# Reading an interface: a minibinder for a Mycobacteriales nucleotidyltransferase

One arginine stands out in this site on a Mycobacteriales nucleotidyltransferase. From its helix, it meets an 87-residue minibinder through a salt bridge, backbone hydrogen bonds and packing. Every structure here is computed, and every effect on binding comes from calculation rather than experiment.

Target sequence: MPIALTTLFPDGSVPDREWVLGQSIRFDPAAVRARLPDAAMWPDELDSVSAGSGRYRVVSRRDVFEVAARAVQDGSPIVAAQLHVACVVWGTSPGLTMVRALRPLSQPDAAEKLAKALAVVRTEGPVSAYKALSGRNRLKITGLAAGFFTKFLYFGGYDANALTGRPLIYDSRVVDSLRRVTTEEWEIDGPADMYGRYLDLAADWAHDFDTTPDVIERALFGR

Starting binder: VDADDLTEEEIAEFEEFLDKNYPYFDLDGDGDLDGDWGDFAEANGYDPDSDDPEVRRIKREFYEEHKEQFRKDLAEFLESVEERRRQ

Predicted starting complex, target first:
Amino acid sequence: MPIALTTLFPDGSVPDREWVLGQSIRFDPAAVRARLPDAAMWPDELDSVSAGSGRYRVVSRRDVFEVAARAVQDGSPIVAAQLHVACVVWGTSPGLTMVRALRPLSQPDAAEKLAKALAVVRTEGPVSAYKALSGRNRLKITGLAAGFFTKFLYFGGYDANALTGRPLIYDSRVVDSLRRVTTEEWEIDGPADMYGRYLDLAADWAHDFDTTPDVIERALFGR
Amino acid sequence: VDADDLTEEEIAEFEEFLDKNYPYFDLDGDGDLDGDWGDFAEANGYDPDSDDPEVRRIKREFYEEHKEQFRKDLAEFLESVEERRRQ
């Protein structure tokens, strides 16, 4: 499905990927630490991110990719959980610390399932990982749905699947934008085949505009 | 009142509200509602992967109607905080 460049990029130019990597949010480290089910789930990289105003610090996509690189290298359940914490912190409002967004980590097997999901996204691909985390499938973690688990898949798997489709964030904002841009029915927390179609569209548009799929995703997030 | 300017006590108050009224939902990074259809479906006896049109309708209502109501509830909460701070 072709799309006009100005539909995604109203000023007529495609941003450099640094625009994506620099996307940042403020967070309160003390508030996050207080809500972790296990103190060992704190990713140490969050202690070195930029200072913000007062009690806040600033975390970017680039910072979360640093945690992802360590999680990929380590492979352990606890470091996979640390990656998920970084994804939540980057992905949630700083003023309402997301206790509920961290709740999946209280499930006894959550860290093991996250480590397995990381391996699946890197070896079998993003659609397989999405399916495994969905519905009644083997890696489903209570309280964790596509809006947040696709953040985990994005950061953990983006560099692994360059030719077969890279994982991307599929949250309610992206879904709303896809509905407007394609005039098709897209579902929040939709089936894995729908996620696969989204990834194919994003890859095709990225190719058409000589950019990367996560530049397309951030443009959809902003639409 | 900006959601980013809430005190720790105000945040706890809102989290308690979410636990009571939106048990299958969280906020995303922009403060919109996100949900776990899988957990909701299991709790209510639906197959979360069903193609049954009625189940698909219920899933749509789960997301779309709660999202609209939440925007109203959040706006009311932020206004009530602002009103209390003016007094």

That arginine is the target's Arg100. Each candidate makes one edit to the baseline, the best design so far, and is compared with it.

## 1. P23Y

The binder's Pro23, in a loop, only grazes target Arg100. What should we expect from tyrosine?

Prediction: Binding is likely impaired relative to the baseline.

The candidate cannot be placed with confidence, so contacts offer no explanation. Proline's rigidity may help shape this loop.

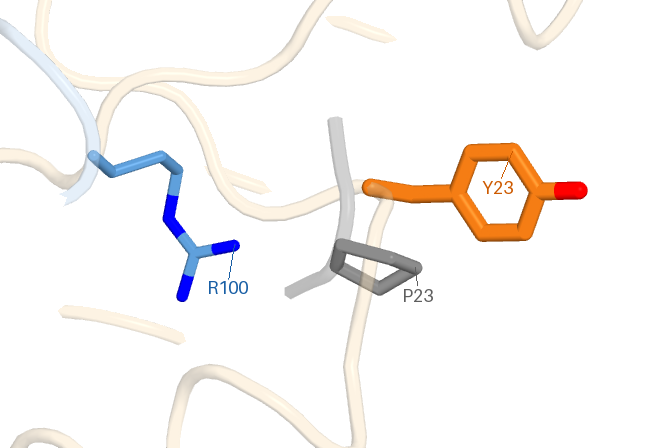
P23Y overlaid on the baseline pose near target Arg100, with the old side chain gray, the new one orange and target residues blue. Dashes in these pictures mark polar contacts in a single prediction; the text goes by what most predictions agree on, which may be fewer bonds.

## 2. L27W

In the binder's first strand, Leu27 rests against target Leu96. Which ranks higher, tryptophan or the baseline?

Prediction: Neither; they look equivalent.

Tryptophan reaches target Leu96 and Thr97, but elsewhere a salt bridge to target Arg35 and a backbone hydrogen bond to Gly91 disappear. Gains and losses may cancel, and leucine stays.

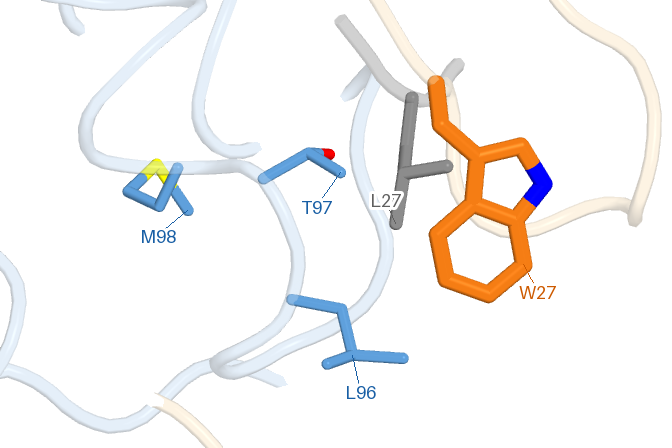
L27W beside target Leu96, Thr97 and Met98.

## 3. G29R

On the same strand, binder Gly29 makes a backbone-to-backbone hydrogen bond with target Gly91. Is arginine beneficial, detrimental or neutral?

Prediction: Beneficial. G29R enters the baseline.

Arginine keeps that bond, lies against target Trp90, Gly91, Lys151, Ile169 and Phe221, and forms salt bridges with Asp171 and Glu217. Filling space that glycine leaves empty plausibly outweighs repulsion from the target's nearby Arg61 and Lys151.

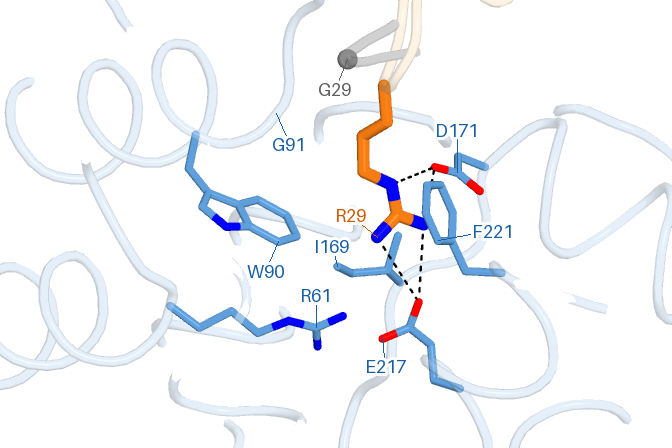
G29R among target Arg61, Trp90, Gly91, Ile169, Asp171, Glu217 and Phe221.

## 4. D4E

Binder loop residue Asp4 pairs with target Arg26, touches Pro94 and has a backbone hydrogen bond to Tyr56. Does glutamate make a stronger or weaker binder?

Prediction: Neither, about on par with the baseline.

The Arg26 and Pro94 contacts survive, while the Tyr56 bond goes. Either acid seems able to reach the arginine, and aspartate remains.

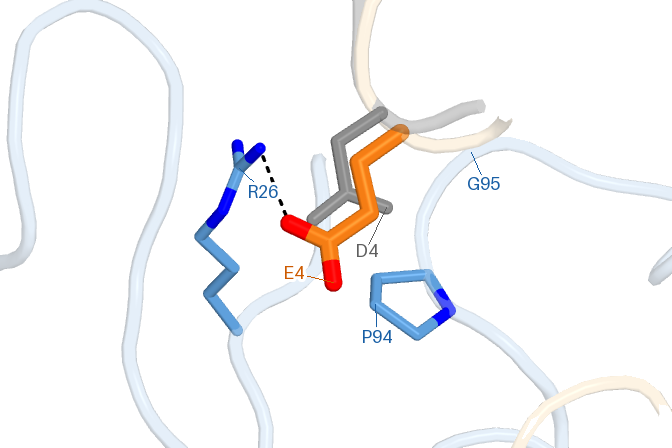
D4E with target Arg26, Pro94 and Gly95.

## 5. D36W

In another binder loop, Asp36 forms a salt bridge with target Lys140, hydrogen-bonds to the Gly143 and Leu144 backbones, and nestles against Gly143 and Ala145, close to the like-charged Asp189. Would tryptophan bind more weakly or more strongly?

Prediction: More weakly, most likely.

Only the Gly143 contacts remain, and binder Arg29 loses its bridge to target Asp171. The large ring probably fits poorly so near the target's backbone.

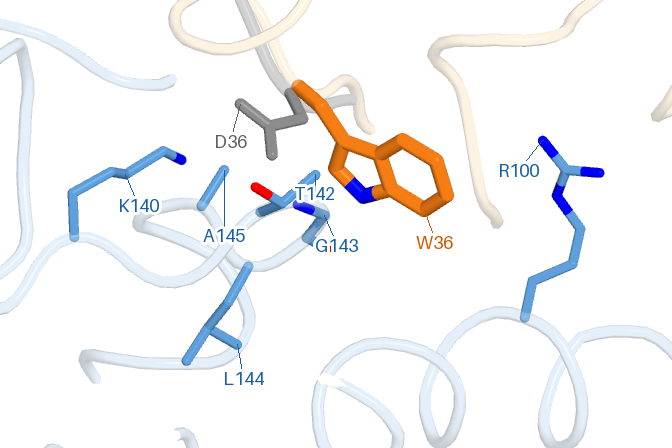
D36W with target Arg100, Lys140 and Thr142 through Ala145.

## 6. E15G

Glu15, in the binder's first helix, leans on target Val99. Would we regret ordering glycine here?

Prediction: Probably; computed binding gets worse.

Glycine holds no lasting contact with the target. Removing an acid near target Arg35 may matter, and glycine's flexibility may also loosen the helix.

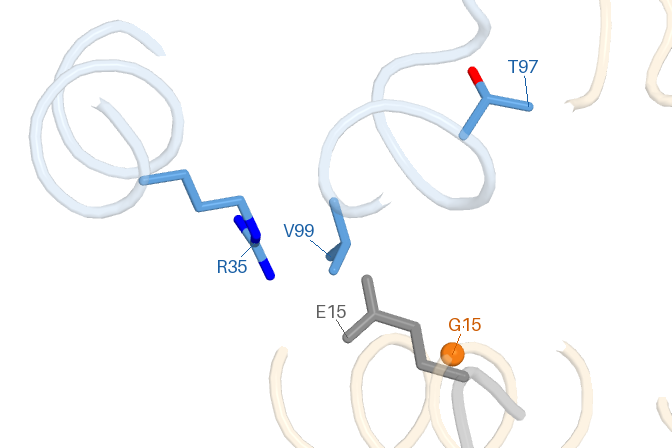
E15G near target Arg35, Thr97 and Val99.

## 7. D36F

Binder Asp36 still pairs with target Lys140 and lies along Gly143 through Ala145. What is the expected outcome with phenylalanine?

Prediction: Binding is likely to be severely impaired.

No reliable pose emerges, leaving no new contacts to interpret. Taken with tryptophan, the result suggests that this position has little tolerance for aromatic bulk.

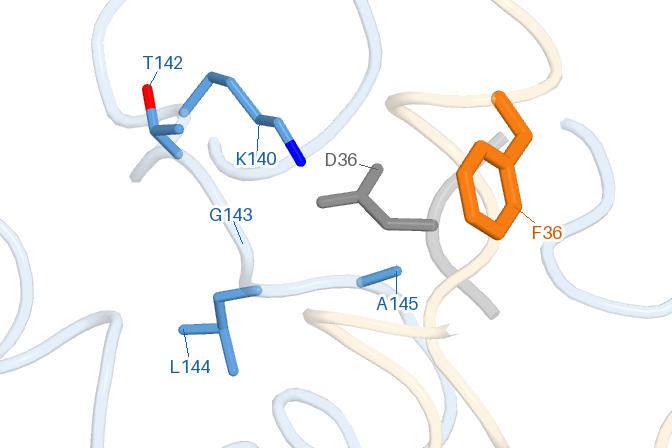
D36F overlaid on the baseline pose beside target Lys140 and Thr142 through Ala145.

## 8. L33K

Leu33, in the binder's second strand, makes a backbone hydrogen bond to target Ser172. Which binds more strongly, the lysine candidate or the baseline?

Prediction: The baseline does.

Lysine finds no steady partner, and binder Asp26 stops packing against target Arg100. Because the original contact uses the backbone, leucine may act indirectly by holding the strand in position.

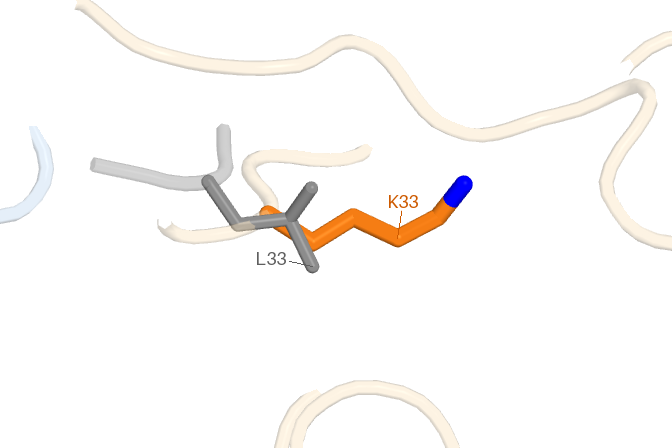
L33K, with no target residue close enough to be drawn.

## 9. G35F

Further along that strand, binder Gly35 just brushes target Ala145. Which label fits phenylalanine: beneficial, detrimental or neutral?

Prediction: Beneficial. G35F joins G29R in the baseline.

The ring only skims target Ala145, Ile188 and Asp189, while binder Lys59 gains a hydrogen bond to the Ile188 backbone. Such light contacts explain little; replacing a flexible glycine may also steady the strand.

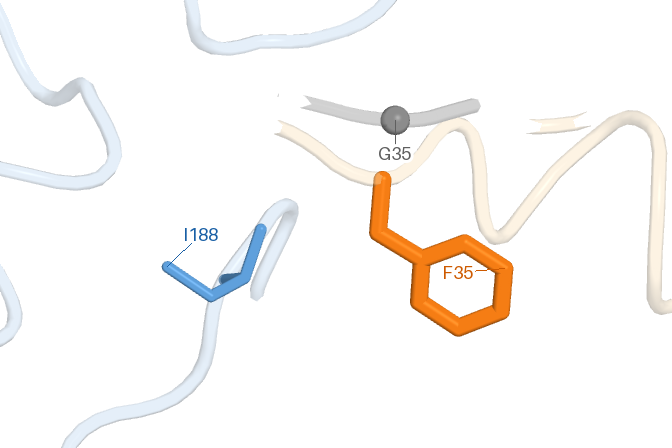
G35F beside target Ile188.

## 10. L27Y

Binder Leu27 now touches target Leu96 and Thr97 and has a backbone hydrogen bond to Thr92. Is the tyrosine candidate stronger or weaker?

Prediction: Neither; it is about level with the baseline.

Tyrosine keeps those contacts, adding packing against target Ser93 and a backbone bond to Thr97. As with tryptophan, a ring seems to offer no advantage, so leucine stays.

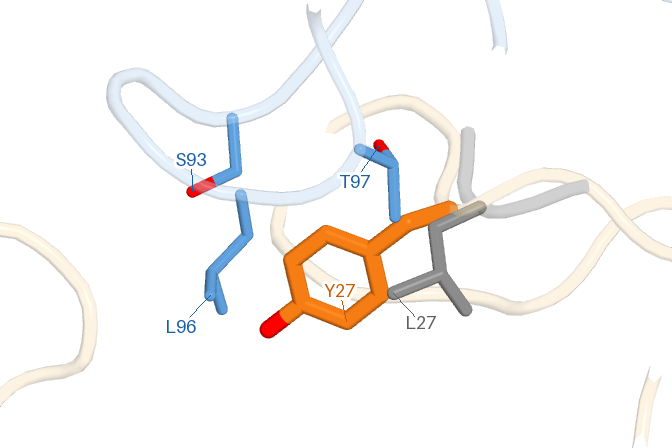
L27Y with target Ser93, Leu96 and Thr97.

## 11. R29K

Binder Arg29 bridges to target Asp171 and Glu217 and lies against Trp90, Gly91, Lys151, Ile169 and Phe221. Would lysine weaken binding or strengthen it?

Prediction: Probably neither; they are roughly equal.

Lysine lacks both bridges but contacts target Ile25, Gly91, Thr92 and Phe221, with backbone bonds to Gly91 and Ser93. A long, basic side chain filling this space may matter more than any particular salt bridge. Arginine is retained.

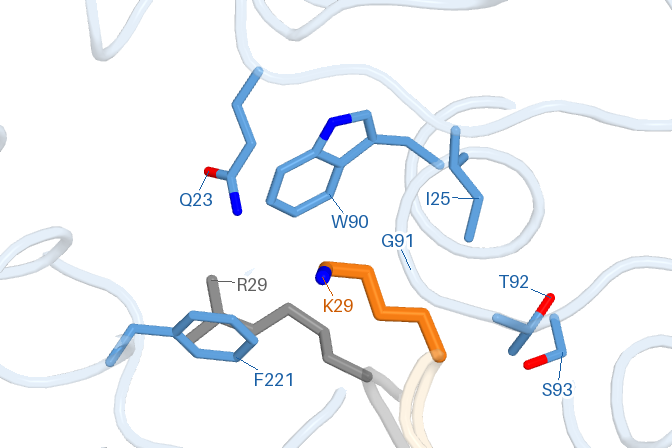
R29K among target Ile25, Trp90, Gly91, Thr92, Ser93 and Phe221.

## 12. E8Y

Glu8, in the binder's first helix, forms a salt bridge with target Arg35. Is tyrosine an order we would regret?

Prediction: Not really; modelled binding is essentially unchanged.

Tyrosine hydrogen-bonds to the target's Asp28 and rests against it and Arg55. These contacts may compensate for the lost bridge, but the edit is not carried forward.

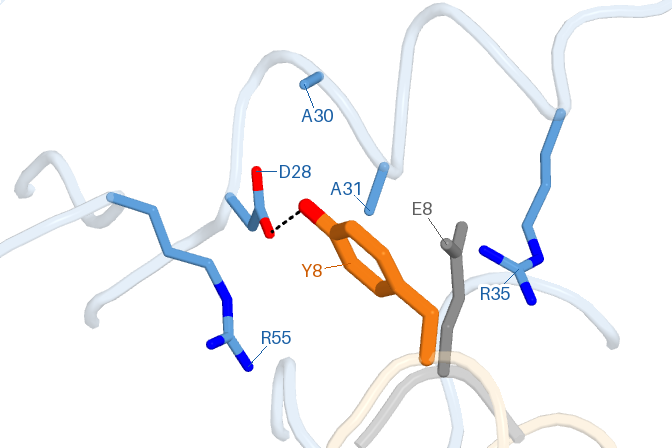
E8Y near target Asp28, Arg35 and Arg55.

## 13. D36N

In the current baseline, binder Asp36 pairs with target Lys140, touches Ala145 and sits near Asp189. What should we expect from asparagine?

Prediction: Binding is likely improved. D36N enters the baseline.

Asparagine keeps the Ala145 contact and gives up the salt bridge. Relief from repulsion by target Asp189 probably outweighs that loss. Tryptophan and phenylalanine also remove the charge, but only asparagine does so at about aspartate's size.

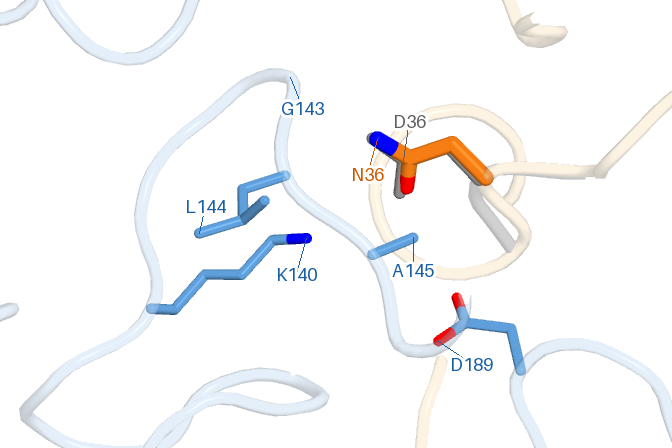
D36N with target Lys140, Gly143, Leu144, Ala145 and Asp189.

## 14. E15D

Binder Glu15 now pairs with target Arg35 as well as touching Val99. Which ranks higher, the shorter aspartate or the baseline?

Prediction: Neither; the two look alike.

Aspartate keeps the salt bridge and loses Val99. Set beside glycine, this suggests that an acidic side chain counts for more than that packing contact. Glutamate stays.

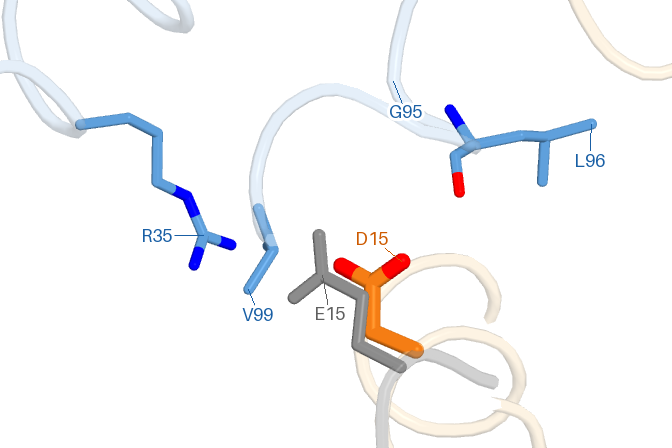
E15D near target Arg35, Gly95, Leu96 and Val99.

## 15. D49N

Asp49, in a binder loop, hydrogen-bonds to the backbone of target Arg136. Is asparagine beneficial, detrimental or neutral?

Prediction: Neutral, so aspartate remains.

The amide also bonds to that backbone, suggesting that this contact needs a polar group but no charge.

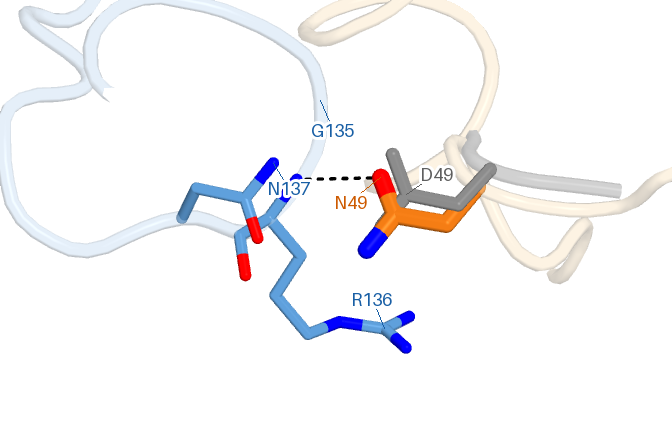
D49N beside target Gly135, Arg136 and Asn137.

## 16. F35I

Binder Phe35 now rests on target Ile188. Does isoleucine give a stronger or weaker binder?

Prediction: Weaker.

Isoleucine touches Ile188 too, so local contacts do not explain the drop, although distant links to target Arg35 and Arg100 are lost. With both glycine and isoleucine behind phenylalanine, the ring's size or flat shape may matter.

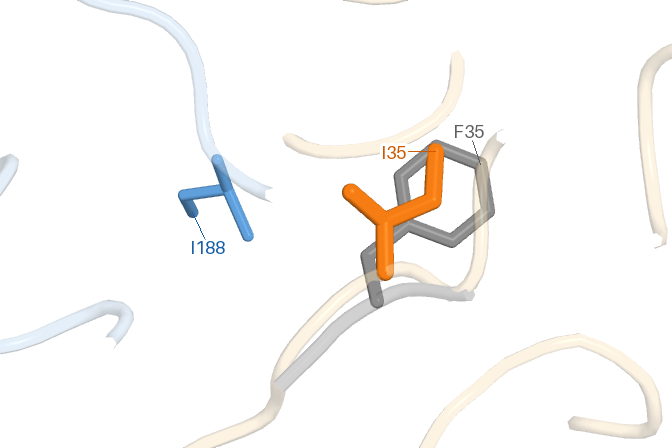
F35I beside target Ile188.

## 17. L18Y

Leu18, in the binder's first helix, lies against target Arg100. Would tyrosine bind more weakly or more strongly?

Prediction: Probably neither; binding is roughly equal.

Tyrosine meets target Thr97 instead, while binder Asp4 and Leu6 lose packing against target Pro94 and Leu96, respectively. Contacts seem to be redistributed without net gain, and leucine stays.

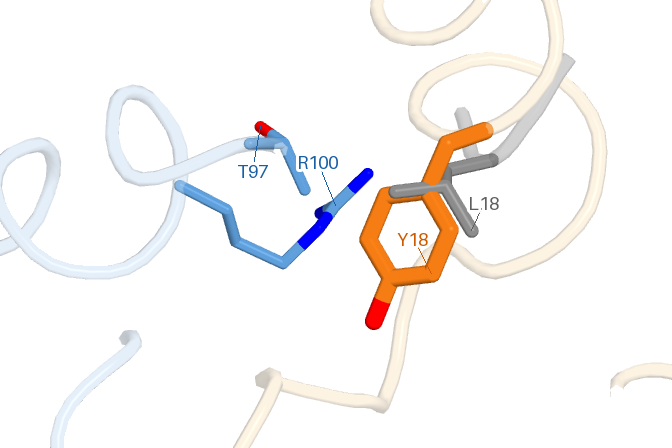
L18Y with target Thr97 and Arg100.

## What this target wants

The best design carries G29R+G35F+D36N. It is predicted to bind far better than the start, with a confidently modelled interface.

Final binder: VDADDLTEEEIAEFEEFLDKNYPYFDLDRDGDLDFNWGDFAEANGYDPDSDDPEVRRIKREFYEEHKEQFRKDLAEFLESVEERRRQ

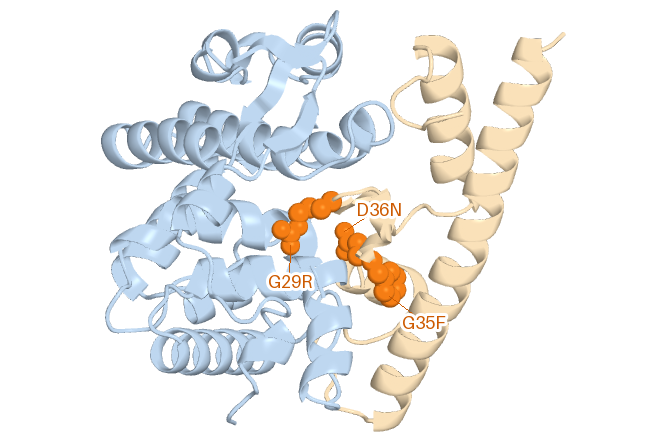
The final complex, with the target pale blue, the binder pale orange and the side chains of G29R+G35F+D36N as orange spheres.

The predictions favor a long, basic side chain at binder position 29, reaching toward target Gly91 and Phe221. They favor phenylalanine at 35, beside target Ile188, and a compact, neutral amide at 36, near target Ala145 and Asp189.

Around these, the modelled interface covers target Leu96 with binder Leu6, Phe14 and Leu27. Binder acids at 4, 15, 19 and 39 meet target Arg26, Arg35, Arg100 and Lys140, respectively, while binder Arg56, Lys59 and Lys67 meet the target's acidic Glu187 and Asp176. Most of these positions are untested, although either acid serves at 4 and 15.

The predictions argue against aromatic bulk at binder position 36, glycine at 15, lysine at 33, isoleucine at 35 and tyrosine in place of Pro23. The rings tried at 8, 18 and 27 are tolerated, but their new contacts bring no expected gain in binding.